# Reading an antibody interface on a GreA/GreB elongation factor

Our target is a GreA/GreB family transcription elongation factor from an unclassified Bradyrhizobium, possibly just one domain of it. The site spans loops, short helical stretches and a neighbouring strand, and our binder is an antibody Fv. Every structure and binding effect we discuss is computed, not measured.

Here is the target: MTDENNLEGVIRMGSRVTYRDDETGASREIVLVYPHEANIELNRVSVLTPVGAALIGLSPGQRIDFETPHKRTRGLTVLAVSE

Here is the starting antibody: VH: QVQLQESGPGLVKPSETLSLTCTVSGGSISSEFVSWGWIRQPPGKGLEWIGSIHDDGSTSYNPSLKSRVTISVDTSKNQFSLKMNSMTAADTAVYYCARERFELITEGGRRFSLLIVYWGQGTLVTVSS VL: QSALTQPPSVSGAPGQRVAISCTGSSANIGAGLYVHWYQQLPRTAPKLLIYGSSKRPSGVPDRFSGSQSGTSASLVITGLQPEDEADYFCQSYDFSLNALVFGTGTKVTVL

Here is the predicted structure of the unmutated complex.
Amino acid sequence: MTDENNLEGVIRMGSRVTYRDDETGASREIVLVYPHEANIELNRVSVLTPVGAALIGLSPGQRIDFETPHKRTRGLTVLAVSE
Amino acid sequence: QVQLQESGPGLVKPSETLSLTCTVSGGSISSEFVSWGWIRQPPGKGLEWIGSIHDDGSTSYNPSLKSRVTISVDTSKNQFSLKMNSMTAADTAVYYCARERFELITEGGRRFSLLIVYWGQGTLVTVSS
Amino acid sequence: QSALTQPPSVSGAPGQRVAISCTGSSANIGAGLYVHWYQQLPRTAPKLLIYGSSKRPSGVPDRFSGSQSGTSASLVITGLQPEDEADYFCQSYDFSLNALVFGTGTKVTVL
């Protein structure tokens, strides 16, 4: 049985993402959106933000470091991705 | 090479609606991380972004123009369009269509940036009083 | 008015160095958003000159360079040539306006 990946769960525009902030251990659920759709109160995060850019292209289990606007390095680990 | 060409009337009467179309050749209009925009430049003045349409069909508009602008896409014709209502003399400008890209830049950090990668040749639209 | 401010004009003799500033705010350049530059030759459409604040597209001479610091960016032309006489616009994104924004434009004159 050779299938598919269940779409691999690769993060793209419109993905719903659960990730862990590796510094604090806290998890968050967000939706990646274009800038005009951003809304922090609804956890809609623009691709133009550091965290949005870090998440694009990742899959569950992957980790990445990124630089915040305040020039601090933060790490995150992707826990789950859905459409 | 992607190429963009504006078409539409060069003259519009006050209070009427401007309708412009941009034909895209040399590349698909349906591309991830690409959006299609309209920018205008009044004679002798600077550039003003009007709005863009993204690959998922959603639109972004300049807040100062949002109430009278509609941008749409026709993927079967590889075209996108601008409609702008209630034209006045202040809307006289060269109108450019554009291919915009969310470009990932990894030097010094990992950030997307929104830029204009290709511009059309522009079409002058005069609103005569 | 404009979210990004540029000097209206700069001038230099052939071979000289000129610099064009692009001053923004915490809502755009100061939020870590990159700055792009466009060259507009007389009676032509703008053309991408510098992106990501400092990167040159293929075909752009290395005498054009860009940088960004704080809430400002700069375009530098070294070895100024007569064909560099044009208008130059910076561009970024503004989170407060939720809009793509251009600088006020700078005319470069070659003496």

Binder residues carry H: for the heavy chain or L: for the light, and target residues have no prefix. Numbering is sequential along each chain rather than by an antibody scheme.

On one side of the site, Tyr34, Pro35, His36 and Glu37 face mainly CDR-H2. On the other, Val47, Leu48, Pro50, Ala53, Ile56 and Ile64 offer a nonpolar surface to CDR-H3. CDR-H1 reaches Met13, and CDR-L3 meets Pro35 and Leu48. We compare each variant with the reference, meaning the best design so far.

## 1. H:Phe33Leu/H:Phe112Met

H:Phe33, in CDR-H1, rests on Met13 and Ile56, while H:Phe112, in CDR-H3, covers Val47, Ala53 and Ile56. Together, the substitutions seem to enhance affinity, and we carry both forward.

The leucine keeps the old contacts and adds a backbone hydrogen bond to Tyr34, and the methionine lies against Val47 and Leu48. Nearby, H:Glu32 engages Met13 and H:Arg110 reaches Ala54, though H:Arg111 loses Thr49. Slimmer hydrophobic side chains may let the loops settle better, but we cannot divide the credit.

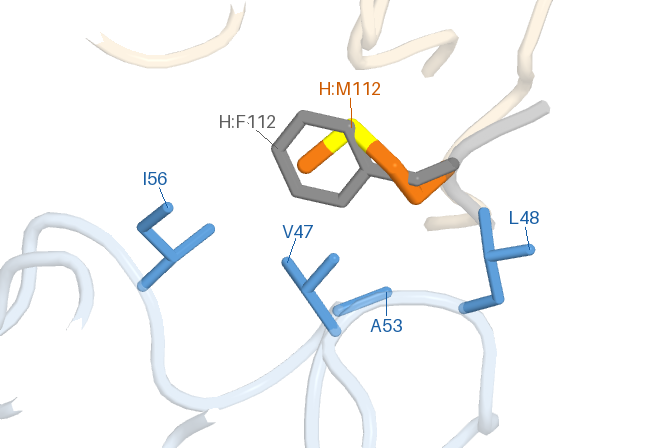
H:Phe112Met beside Val47, Leu48, Ala53 and Ile56, with the old side chain gray, the new one orange and target residues blue. Dashes in these pictures mark polar contacts in a single prediction; some don't hold up in repeat predictions, and the text doesn't count them.

## 2. H:Ser60Arg/H:Ser113Arg

H:Ser60, in CDR-H2, sits against His36, and H:Ser113, in CDR-H3, only grazes Leu48. This pair yields a much looser predicted binder, so the reference stays.

The complex cannot be modelled reliably, leaving no new contacts to read. Either long, charged side chain could be too much for a space that held serine.

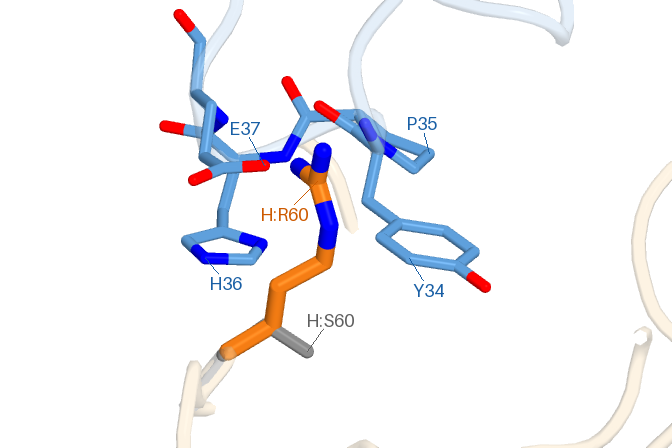
H:Ser60Arg laid onto the earlier design's pose, near Tyr34, Pro35, His36 and Glu37.

## 3. H:Glu32Arg/H:Ser60Tyr

H:Glu32, in CDR-H1, touches Met13 and hydrogen-bonds to its backbone, while H:Ser60 adjoins His36. In silico, this variant's affinity declines steeply, and we set it aside.

Again the binding geometry is uncertain. A positive charge near Arg12, a bulky ring beside His36, or both could be responsible.

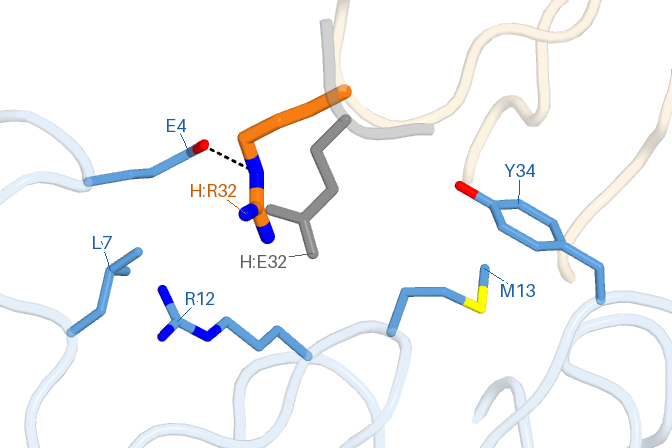
H:Glu32Arg with Glu4, Leu7, Arg12, Met13 and Tyr34.

## 4. H:Asp56Thr

H:Asp56, in CDR-H2, leans on Tyr34, but its negative charge lies close to that of Glu37. With threonine here, the modelled association improves, and this becomes the reference.

The threonine makes no lasting contact with the target. So the benefit probably comes from removing repulsion: an interface can improve without gaining a new interaction.

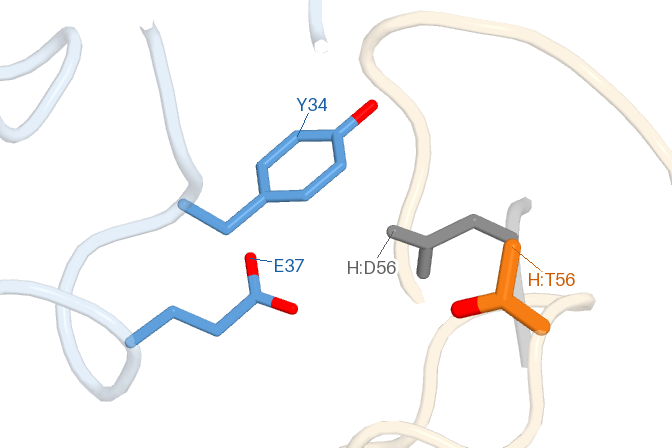
H:Asp56Thr near Tyr34 and Glu37.

## 5. H:Arg110Ile

H:Arg110, in CDR-H3, hydrogen-bonds to the backbone of Ala53 and Ile56 and lies along Ala53 and Ile64. Isoleucine seems to diminish affinity severely, and we keep the arginine.

No dependable binding mode emerges. Isoleucine might look suitable for such nonpolar neighbours, but it lacks arginine's reach and side-chain hydrogen-bond donors, which probably anchor this loop.

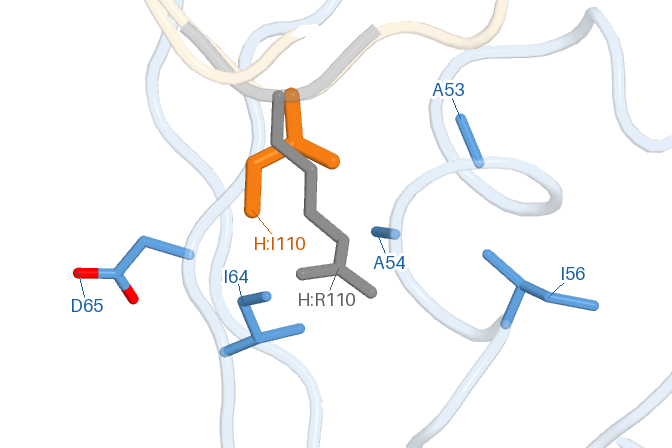
H:Arg110Ile with Ala53, Ala54, Ile56, Ile64 and Asp65.

## 6. H:Met112Arg

In the reference, H:Met112 nestles among Val47, Leu48 and Ile56. Arginine here yields a far looser binder in the prediction, so methionine stays.

The antibody's placement becomes uncertain. Burying a charge among these hydrocarbon side chains would mean shedding water with little compensation, a cost that neither methionine nor the original phenylalanine pays.

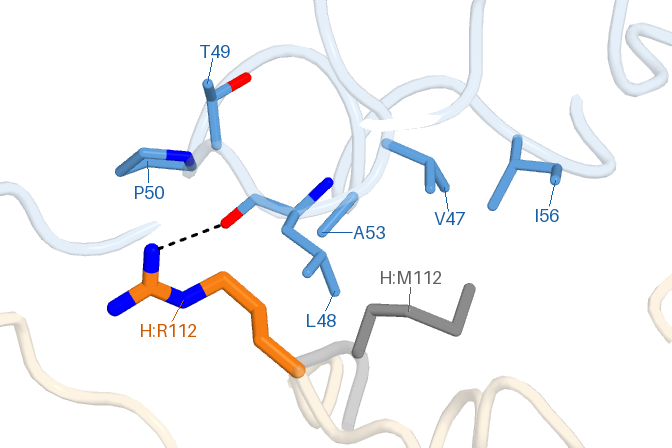
H:Met112Arg with Val47, Leu48, Thr49, Pro50, Ala53 and Ile56.

## 7. H:Ser58Pro/L:Asn98Trp

H:Ser58, in CDR-H2, hydrogen-bonds to His36 and Glu37, while L:Asn98, in CDR-L3, brushes Pro35 and His36. Computed affinity falls far below the reference, and neither substitution is kept.

We have no trustworthy structure to inspect. Proline removes both the hydroxyl and the backbone NH and constrains the loop, while tryptophan adds considerable bulk. Either could disrupt the fit.

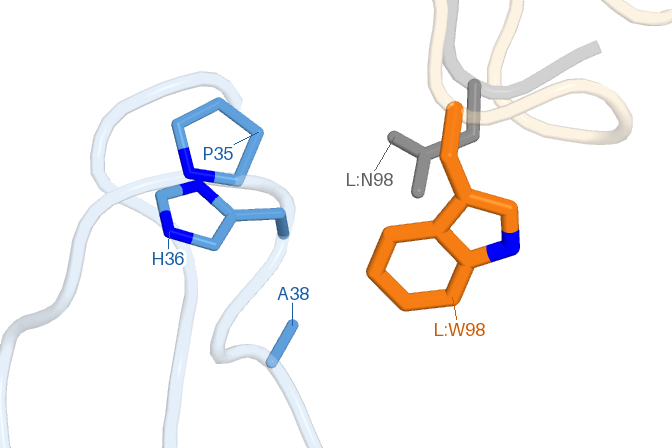
L:Asn98Trp near Pro35, His36 and Ala38.

## 8. L:Phe95Tyr

L:Phe95, in CDR-L3, presses against Leu48. With tyrosine, the predicted association deteriorates, and we retain phenylalanine.

The new ring only skims Leu48 and Thr49, and H:Met112 loses touch with Ile56. The added hydroxyl may be awkward in this nonpolar setting, shifting the ring away from its partner.

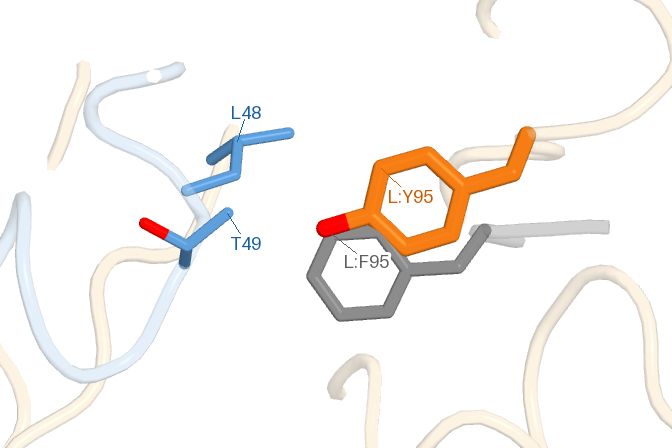
L:Phe95Tyr beside Leu48 and Thr49.

## 9. H:Ser31Glu/H:His54Phe

H:Ser31, in CDR-H1, has no regular target partner, and H:His54, in CDR-H2, rests on Tyr34. The pair seems to enhance affinity, giving us a new reference.

The phenylalanine contacts both Tyr34 and His36, while the glutamate stays unengaged. Better ring packing is a tempting explanation, but the glutamate also changes the loop's charge, and this variant cannot separate them.

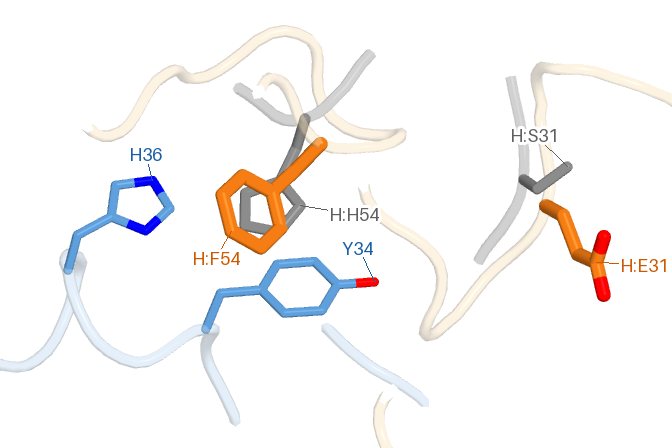
H:Ser31Glu/H:His54Phe with Tyr34 and His36.

## 10. H:Phe54His/H:Ser60Ala

H:Phe54 spans Tyr34 and His36, and H:Ser60 touches His36. These substitutions yield a predicted binder about equivalent to the reference, which we keep.

Histidine contacts both rings and hydrogen-bonds to His36, as does the backbone of H:Thr59. Alanine preserves the serine's contact. Apparently either ring can serve at H:54, which cautions us against crediting phenylalanine alone for the previous gain.

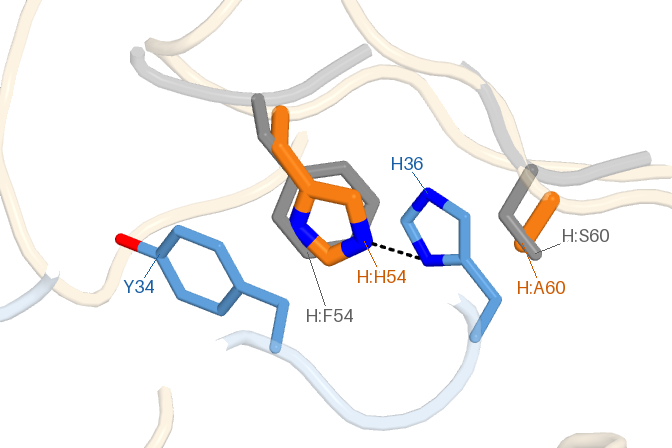
H:Phe54His/H:Ser60Ala beside Tyr34 and His36.

## 11. H:Leu114Tyr

H:Leu114, in CDR-H3, makes only glancing contact with Leu48. In silico, the tyrosine variant's affinity improves over the reference, and we adopt it.

Tyrosine touches Leu48 just as lightly, so the contacts do not explain the gain. It might support the loop's shape, but that is conjecture.

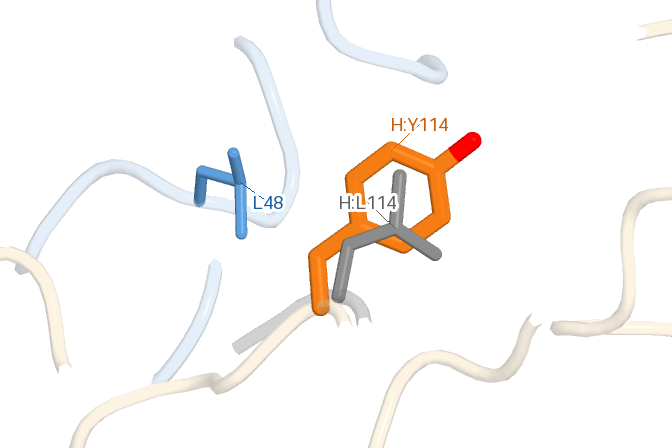
H:Leu114Tyr near Leu48.

## 12. H:Ser30Asn

H:Ser30, in CDR-H1, makes no persistent target contact. With asparagine, the modelled association holds, and the reference is unchanged.

Asparagine is equally detached, although H:Thr56 now meets Tyr34. A small polar exchange away from the target plausibly matters little.

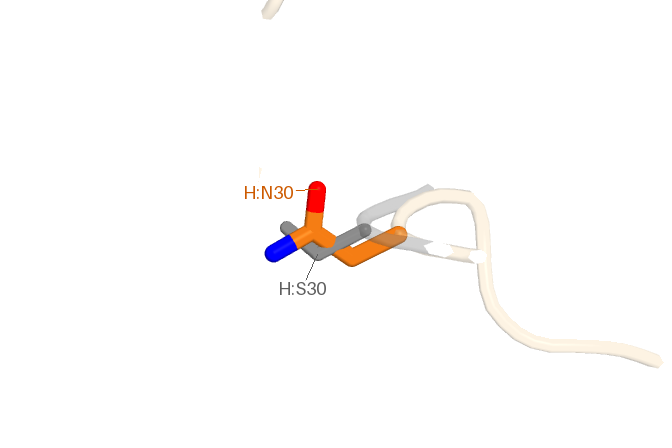
H:Ser30Asn, with no target residue close enough to be drawn.

## 13. H:Ser60Ala

We return to H:Ser60, against His36, this time changing it alone. Alanine seems to leave affinity intact, so serine stays.

The His36 contact survives, and H:Thr56 again touches Tyr34. The hydroxyl looks dispensable. Small size may be what counts, since both variants with large residues here fare badly, although each carries a second substitution.

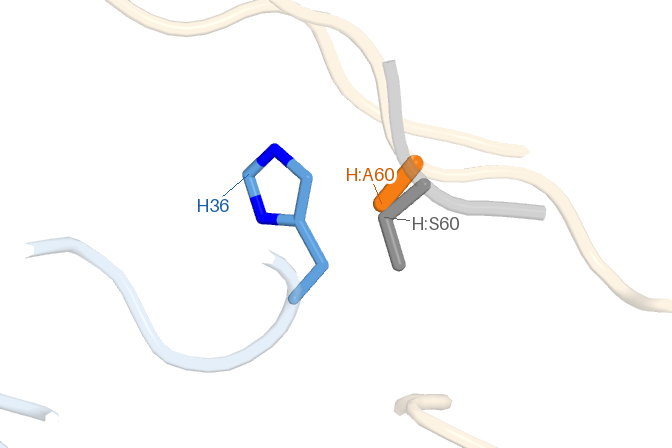
H:Ser60Ala beside His36.

## 14. H:Glu32Arg/H:Ile105Leu

H:Glu32 now forms a salt bridge with Arg12 alongside its Met13 contacts, while H:Ile105, in CDR-H3, stands clear of the target. The pair yields a looser predicted binder and is not kept.

The arginine loses those interactions and puts positive charge near Arg12, while the leucine remains unengaged. H:Thr56 gains Tyr34 and H:Met112 gains Ile56, evidently without compensating. Repulsion is the likeliest cause, though not isolated. The steeper fall in variant 3 hints that H:Tyr60 added harm there, albeit in a different background.

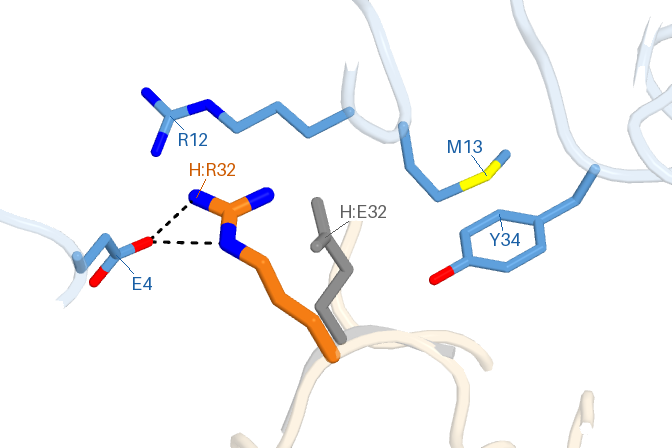
H:Glu32Arg with Glu4, Arg12, Met13 and Tyr34.

## 15. H:Glu32Ser

Now serine replaces that same glutamate, the partner of Arg12 and Met13. Computed affinity is on par with the reference, which stands.

Serine only grazes Met13 and Tyr34, and H:Thr56 picks up Tyr34. Notice that the salt bridge goes at no evident cost. Avoiding a positive charge here may matter more than supplying a negative one.

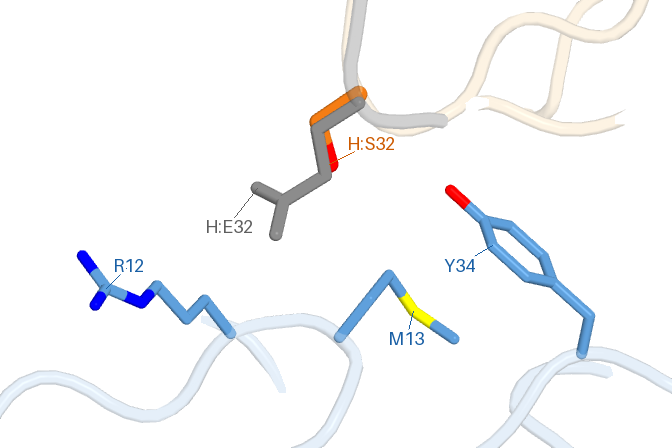
H:Glu32Ser near Arg12, Met13 and Tyr34.

## 16. L:Asn98Lys

L:Asn98 lies at the rim, just brushing Pro35. With lysine, the predicted association holds, and we stay with asparagine.

Lysine makes a similarly faint contact, with His36. Its flexible side chain can probably keep the charge in water.

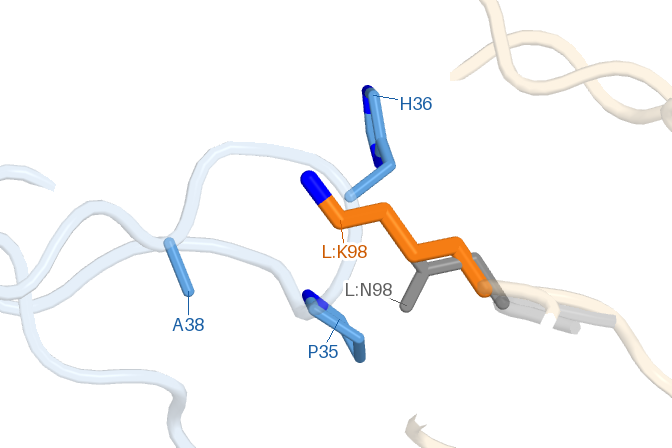
L:Asn98Lys near Pro35, His36 and Ala38.

## 17. H:Ser113Val/L:Lys55Tyr

H:Ser113 skims Leu48, and L:Lys55, in CDR-L2, has no stable target contact. The pair seems to diminish affinity, so we keep neither.

Valine gets no better hold on Leu48, tyrosine finds no partner, and L:Phe95 loses its packing against Leu48. That indirect loss may explain the decline, but we cannot assign it to either substitution.

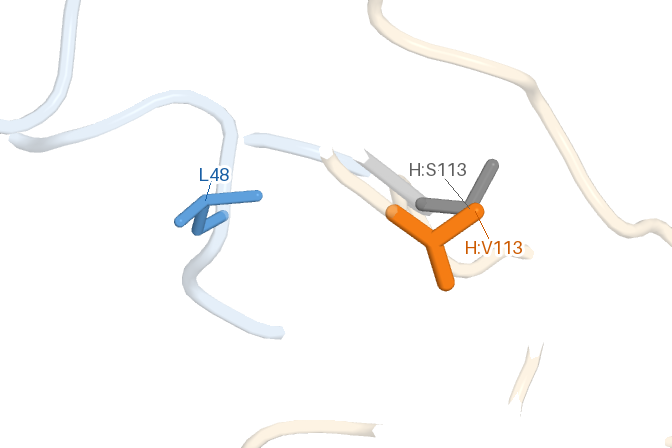
H:Ser113Val beside Leu48.

## What the predictions favor

The best design overall is variant 11, carrying H:Ser31Glu/H:Phe33Leu/H:His54Phe/H:Asp56Thr/H:Phe112Met/H:Leu114Tyr. Its interface is modelled with confidence, and its predicted binding is far better than at the start.

Here is its sequence: VH: QVQLQESGPGLVKPSETLSLTCTVSGGSISEELVSWGWIRQPPGKGLEWIGSIFDTGSTSYNPSLKSRVTISVDTSKNQFSLKMNSMTAADTAVYYCARERFELITEGGRRMSYLIVYWGQGTLVTVSS VL: QSALTQPPSVSGAPGQRVAISCTGSSANIGAGLYVHWYQQLPRTAPKLLIYGSSKRPSGVPDRFSGSQSGTSASLVITGLQPEDEADYFCQSYDFSLNALVFGTGTKVTVL

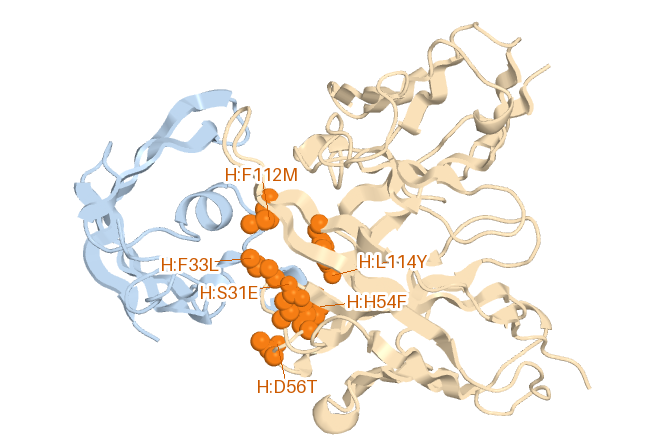
The whole final complex, with the target pale blue, the binder pale orange and side chains that differ from the start as orange spheres.

The predictions favor a hydrophobic centre, with methionine at H:112 against Val47 and Leu48, phenylalanine at L:95 against Leu48, and leucine at H:33 against Met13 and Ile56. H:Phe102 and L:Tyr93 also cover Pro35 and Leu48, though neither is varied here. Beside this centre, they favor arginine at H:110, bonding to the backbone of Ala53 and Ile56.

Along Tyr34, His36 and Glu37, the models favor phenylalanine or histidine at H:54, neutral threonine at H:56, and serine or alanine at H:60, with H:Asp55 and H:Ser58 supplying hydrogen bonds. Glutamate or serine suits H:32, and tyrosine is preferred at H:114 for reasons we cannot see.

They argue against burying a charge at H:112, adding a hydroxyl at L:95, trading H:Arg110 for a short hydrophobe, and placing like charges near Glu37 or Arg12. More tentatively, they warn against bulk at H:60.